Stepwise changes to a nanobody against a DUF3553 domain-containing protein

The target is a DUF3553 domain-containing protein from Bacteria, and the sequence shown may be one domain of it. The binder is a nanobody, numbered sequentially along the chain.

Target sequence: MSIARSQLSPEQLAHKWNRRFPIGTRVRYWTGTRDKPGKVSVTKSEAQVLGGHTAVLWVEGESGCISLSHVEPIAGGAA

Starting nanobody: QVQLQESGGGLVQAGGSLRLSCAASGSISSINIMGWYRQAPGKEREFVAGITNSGYTNYADSVKGRFTISRDNAKNTVYLQMNSLKPEDTAVYYCAVKLFERGDDGGYYKPTSDYWGQGTQVTVSS

The two are predicted to dock like this:
């Protein structure tokens, strides 16, 4: 098994996201497993590190925050 | 249960500085955000600044460049350095701690509990 995916740290993941996607980006996101349809919203925060090991962000309409592994940008309300 | 002890409020002239402290004790989960909110008479409580357990900070636009939030994780203490104070900064300042728990597959962090301090008065005279 390759470990060449020397994984980006959560801090690096957050930085990578924030360079590419401003606050207000339309996203599809999941609050559970990704085998469900996912929900659509807009981001209302930058990506941030929470818990010391996970990059997260907040979206409109959710009181909790979403891991970047569960968020995908979408083009202008393709929903 | 989390207890919050605020200190550092007071009366100061415009242009002055104050440093607020808030020590948290009790059962604090490793996933948390500490922060400061304020409420002026006749207004809604508003967000001032927050800092995650990993050190990410956010500020209300009205305080950016003048206020700095920091934390000491060993002491579970959050600080708010307030510089260039203005009369409109006059308010009761509340320390807050927001706790989170991780969802089943790690994709969602659910807020579980919010704890609030008693508030400390900051008065900025012109």
């Amino acid at each position: 098994m390759s470990i060449a995916r020397s994984q980006l740290s959560p801090e690096q993941l957050a930085h990578k996201w924030n360079r590419r996607f401003p606050i207000g980006t339309r996203v599809r996101y999941w609050t559970g497993t990704r085998d469900k349809p996912g929900k659509v919203s807009v981001t209302k925060s930058e990506a941030q590190v929470l818990g010391g090991h996970t990059a997260v962000l907040w979206v409109e309409g959710e009181s909790g925050c979403i891991s970047l592994s569960h968020v995908e940008p979408i083009a202008g309300g393709a929903a | 249960q989390v207890q919050l002890q605020e200190s550092g409020g007071g009366l100061v002239q415009a242009g002055g500085s104050l440093r607020l402290s808030c020590a948290a004790s009790g059962s604090i989960s490793s996933i948390n955000i500490m922060g400061w909110y304020r409420q002026a008479p006749g207004k809604e409580r508003e967000f001032v600044a927050g800092i995650t357990n990993s050190g990410y900070t956010n500020y209300a636009d009205s305080v950016k460049g003048r206020f700095t939030i920091s934390r000491d994780n060993a002491k579970n203490t959050v600080y708010l350095q307030m510089n260039s104070l203005k009369p409109e900064d006059t308010a009761v300042y509340y320390c807050a701690v927001k706790l989170f728990e991780r969802g089943d597959d790690g994709g969602y962090y659910k807020p579980t509990s919010d704890y609030w301090g008693q508030g400390t008065q900051v008065t900025v005279s012109s």

Nothing here was measured: the structures are models, and each outcome is a prediction from scoring the modelled interface.

1. The first change was G106A, in CDR3. G106 only grazed the target's S67. The variant came out behind the starting design in the prediction, so the start remained the best design so far. The model settled on no reliable placement for A106, leaving no new contacts to read. Glycine allows backbone shapes that alanine disfavors, so the extra methyl may have strained the loop.

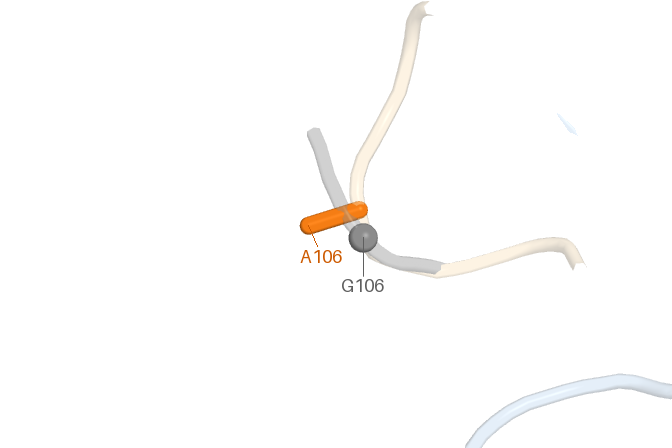
G106A in close-up, with the old side chain in gray and the new one in orange; no target residue (blue) is close enough to be drawn. These views use one predicted model apiece and draw its polar contacts as dashes; some don't hold up in repeat predictions, and the text doesn't count them.

2. Next came R102Y, also in CDR3. R102 hydrogen-bonded to the target's H53 and T54. This variant underperformed the starting design in silico and was dropped. Y102 had no dependable position in the model. Tyrosine lacks arginine's positive charge and flexible reach, which probably cost the bonds to H53 and T54.

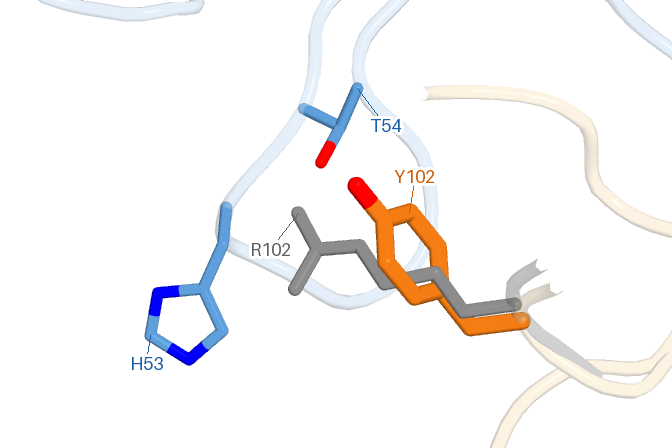
R102Y in close-up, with the target's H53 and T54.

3. Step 3 paired N58H in CDR2 with F100V in CDR3. N58 brushed the target's Q48, while F100 packed against W58. The pair fell far behind in the prediction, and the starting design stayed in place. Neither new residue could be placed with confidence. Valine has no aromatic ring to set against W58, a likely part of the loss, though the two changes were not separated.

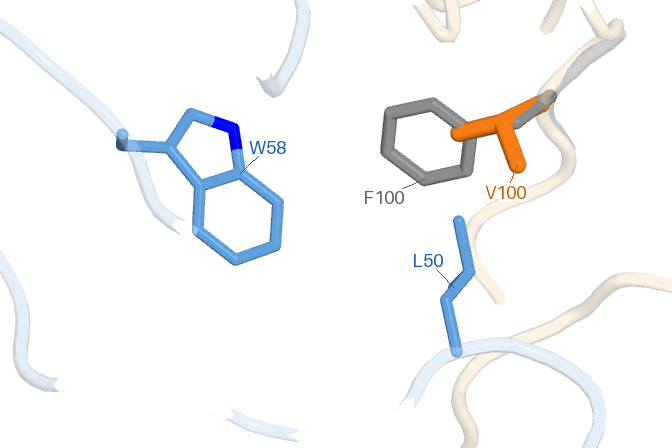
F100V in close-up, with the target's L50 and W58.

4. Step 4 joined I33V in CDR1 to Y108L in CDR3. I33 packed on the target's W58. Y108 packed on T31, G64 and I66, and its side chain hydrogen-bonded to E62 and to the backbone of G64. In silico the double change underperformed by a wide margin and was not kept. The model gave no trustworthy contacts for either residue. Leucine is greasy but cannot form tyrosine's hydrogen bonds, which may explain much of the drop; the pair leaves I33V's share unknown.

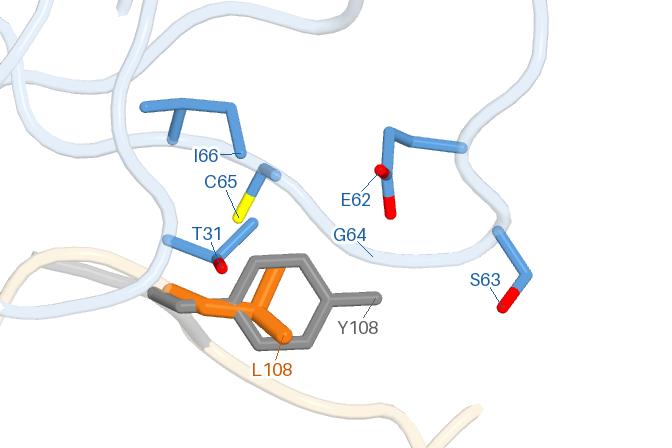
Y108L in close-up, with the target's T31, E62, S63, G64, C65 and I66.

5. N53D, in CDR2, was tried alone. N53 lay lightly against the target's L50, G51 and G52. The change came out ahead in the prediction, and N53D became the best design so far. The D53 side chain hydrogen-bonded to the backbone of G51, while neighboring S54 lost its bond to the backbone of V49. A charged carboxylate is a strong hydrogen-bonding group, so the new bond probably outweighed the lost one.

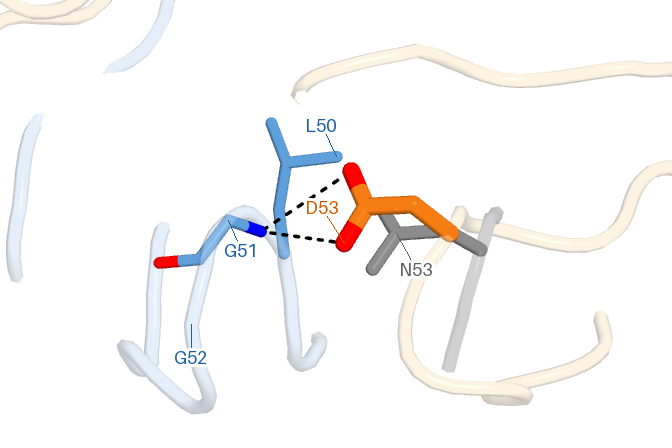
N53D in close-up, with the target's L50, G51 and G52.

6. Y56W in CDR2 and L99Y in CDR3 were then made together. Y56 packed on the target's Q48 and hydrogen-bonded to E46 and to the backbone of A47; L99 had no steady contact. Together they outperformed the best design so far in silico and were carried forward. W56 gave up those hydrogen bonds but packed across E11, A14, H15, Q48 and V49, whereas Y99 still touched nothing steadily. Tryptophan's larger aromatic surface is the likelier source of the gain, though L99Y was never tested alone.

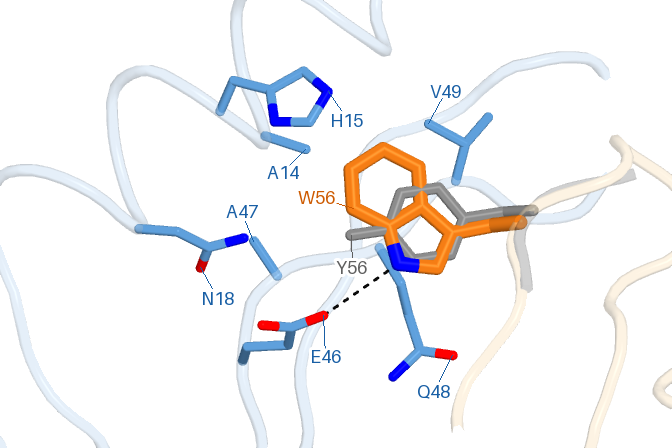
Y56W in close-up, with the target's A14, H15, N18, E46, A47, Q48 and V49.

7. T52R in CDR2 was combined with Y109R in CDR3. T52 packed on the target's L50, and its side chain hydrogen-bonded to the backbone of V49. Y109 packed on T54, V56 and C65, hydrogen-bonded to T54 and paired backbone to backbone with C65. The prediction put this variant far behind, so the best design was unchanged. Neither arginine found a confident position. A charged side chain is poorly suited to the largely nonpolar surroundings of V56 and C65, a plausible cause, but the two changes cannot be told apart.

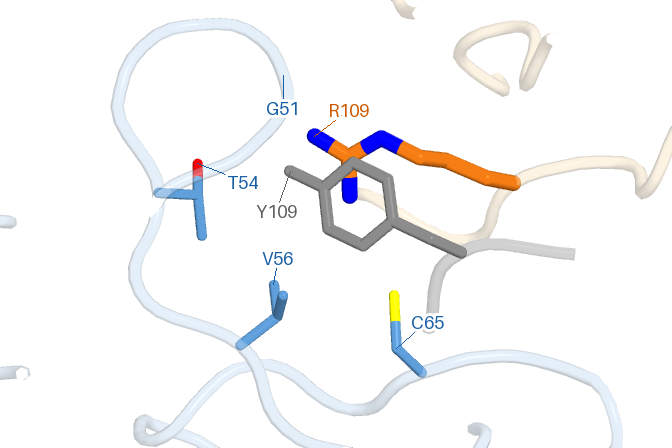
Y109R, with the variant laid onto the earlier design's pose, near the target's G51, T54, V56 and C65.

8. I31L in CDR1 came with W56Y, which restored the starting residue in CDR2. I31 packed on the target's L50 and G51, and W56 covered E11, A14, H15, Q48 and V49. The result was a large predicted loss, and both changes were left out. L31 kept only L50, and Y56 kept only E11 and V49. Nearby, I33 lost W58, while S54 lost its packing on V49 but gained a bond to the backbone of G51. Tyrosine's smaller surface probably contributed, in keeping with step 6, although I31L may have added to the loss.

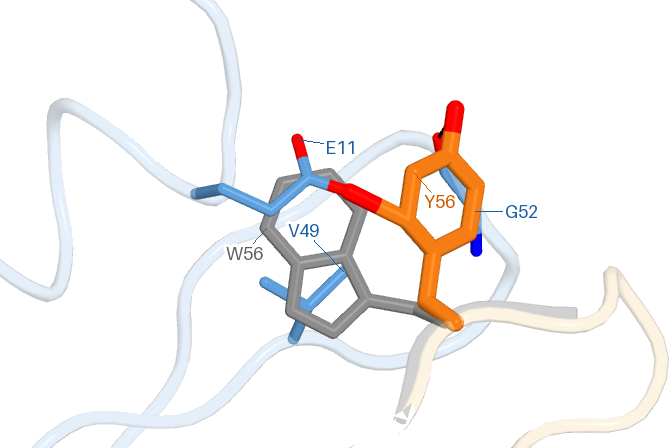
W56Y, with the old binder laid onto the new pose, near the target's E11, V49 and G52.

9. Step 9 changed CDR1 twice, with I31D and I33V. I31 packed on the target's L50 and G51; I33 packed on L50 and W58. This version came out ahead in the prediction and became the best design so far. D31 stayed on L50 and hydrogen-bonded to H53, while V33 kept W58 but let go of L50. Around them, S54 bonded to the backbone of G51, F100 reached G64 and Y109 reached H53, while T52 lost L50. An acidic side chain is a natural partner for histidine, so D31 may have helped, but the gain belongs to the pair.

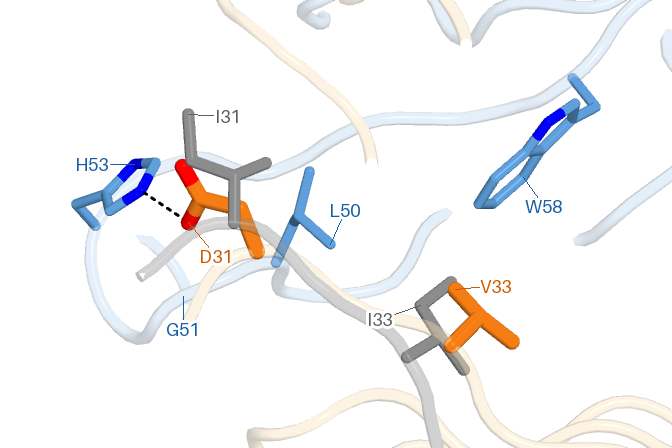
I31D and I33V in close-up, with the target's L50, G51, H53 and W58.

10. G107S followed, in CDR3. G107 paired backbone to backbone with the target's S67. The change underperformed in silico, and the best design stood. Yet S107 kept that pairing, packed on H70, and added side-chain hydrogen bonds to the backbone of T31 and G32. The contacts therefore do not explain the loss; an unseen cost of adding a side chain to this glycine is one possibility.

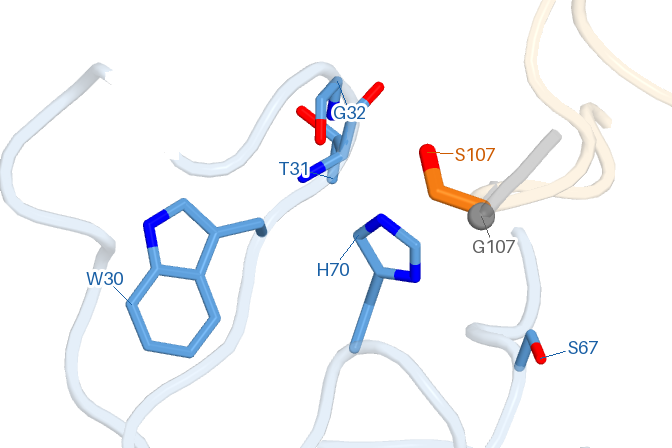
G107S in close-up, with the target's W30, T31, G32, S67 and H70.

11. N32V and V33W altered CDR1 again. N32 grazed the target's L50, and V33 packed on W58. The variant landed far behind in the prediction and was discarded. V32 had no steady contact, and W33 only skimmed Q48 and W58. S54 lost both its packing on V49 and its bond to the backbone of G51, and F100 came away from G64. Tryptophan may simply be too bulky here, though this pair alone cannot show that.

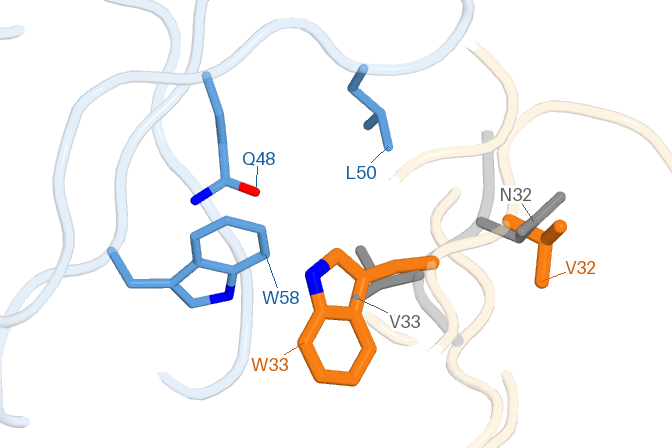
V33W and N32V in close-up, with the target's Q48, L50 and W58.

12. In CDR3, F100L was paired with P111Y. F100 packed on the target's W58, G64 and C65, and P111 on S63. Predicted binding dropped sharply, and neither change was retained. The model placed neither new residue reliably. Leucine, like the valine of step 3, lacks an aromatic ring to face W58, which probably mattered, but P111Y's share is unknown.

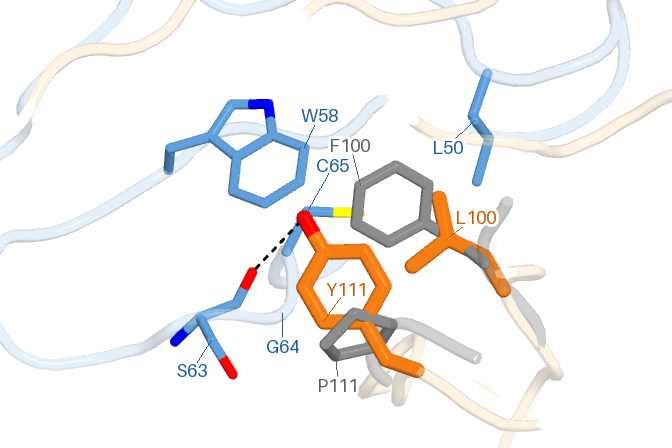
F100L and P111Y in close-up, with the target's L50, W58, S63, G64 and C65.

13. N32V was then tested without V33W. N32 made only light contact with the target's L50. The single change still came out behind in silico, though by less than the pair in step 11, and was not adopted. V32 touched L50 just as lightly, but S54 again lost the backbone of G51 and F100 lost G64. Swapping a polar residue for a greasy one may have disturbed the loop; the smaller loss also suggests that V33W did harm of its own.

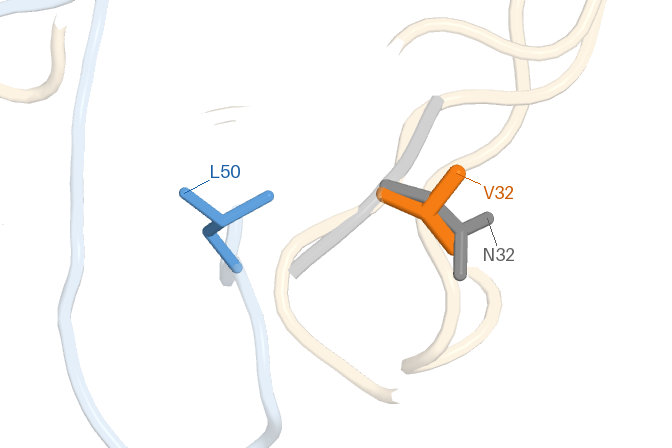
N32V in close-up, with the target's L50.

14. S54G removed a side chain from CDR2. S54 packed on the target's V49 and hydrogen-bonded to the backbone of G51 and G52. The variant lagged the best design in the prediction and went no further. G54 made no steady contact. Glycine has no hydroxyl to form those bonds, the likely reason for the loss.

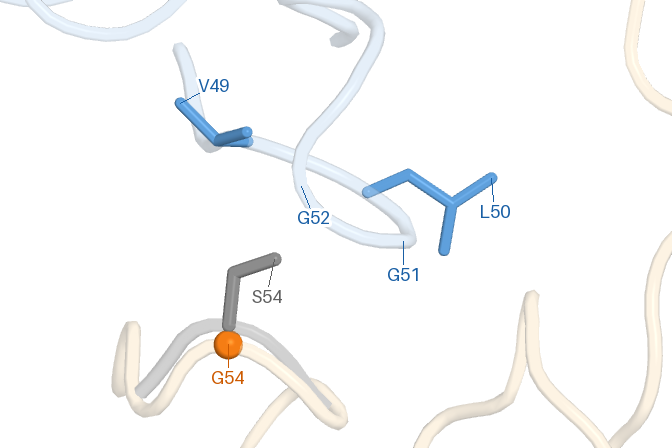
S54G in close-up, with the target's V49, L50, G51 and G52.

15. N58Q in CDR2 was joined by E101R in CDR3. N58 skirted the target's I23, K44, S45, E46 and Q48, and E101 had no steady contact. The pair outperformed the previous best in silico and took its place. The Q58 side chain hydrogen-bonded to the backbone of K44 and to Q48, and packed on S45; R101 still had no steady contact. Glutamine keeps asparagine's amide on a longer arm, which probably helped, though E101R was not isolated.

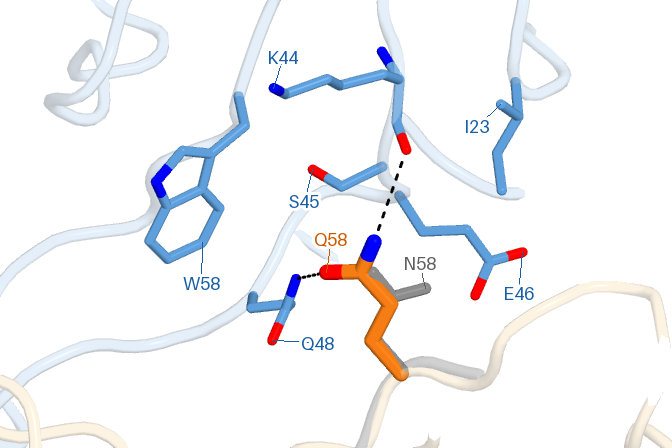
N58Q in close-up, with the target's I23, K44, S45, E46, Q48 and W58.

16. The last step put R102P and S113A into CDR3. By now neither R102 nor S113 had a steady contact with the target. Even so, the variant finished far behind in the prediction, and the design from step 15 was kept. Neither new residue was placed confidently. Lost contacts cannot account for this; proline's rigidity may have disturbed the loop, but S113A came with it.

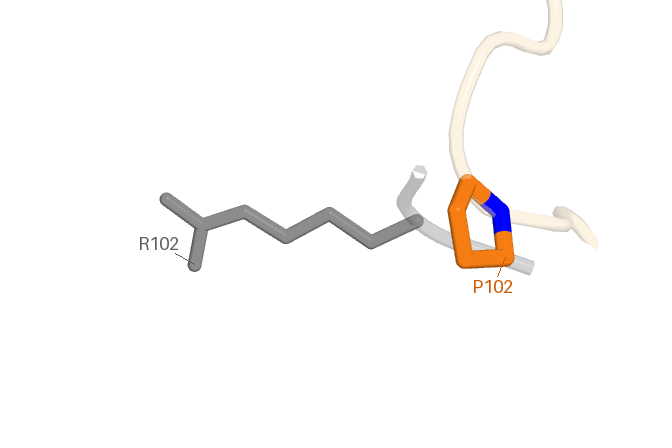
R102P, with the variant laid onto the earlier design's pose; no target residue is close enough to be drawn.

The best design overall is therefore the one from step 15, carrying I31D, I33V, N53D, Y56W, N58Q, L99Y and E101R. It is predicted to be far better than the start.

Final nanobody: QVQLQESGGGLVQAGGSLRLSCAASGSISSDNVMGWYRQAPGKEREFVAGITDSGWTQYADSVKGRFTISRDNAKNTVYLQMNSLKPEDTAVYYCAVKYFRRGDDGGYYKPTSDYWGQGTQVTVSS

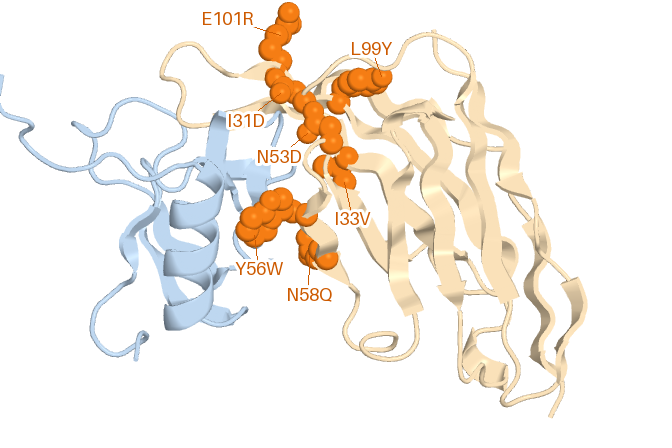
The whole final complex, with the target in pale blue, the binder in pale orange and the side chains that differ from the start as orange spheres.

What the predictions favor against this target is a polar CDR2 with one broad aromatic, beside a CDR3 rich in aromatics. In CDR2, position 53 wants an acid and position 54 a small hydroxyl, both reaching the backbone around G51. Position 56 favors tryptophan, spread over E11, A14, H15, Q48 and V49, and position 58 a glutamine reaching K44 and Q48; both gains came with a second change.

In CDR1, aspartate at 31, near H53, and a small greasy residue at 33, against W58, did well together. Asparagine is better kept at 32, and tryptophan at 33 looks too large.

In CDR3, F100 faces W58, Y108 reaches E62 and G64, and Y109 sits among T54, V56 and C65. Each replacement tried there did badly, always alongside another change, so keeping these aromatics is the cautious reading. D105, which bonds to T33 and H70, was never varied. The predictions also advise against filling in G106 or G107, and against tyrosine or, less certainly, proline at R102.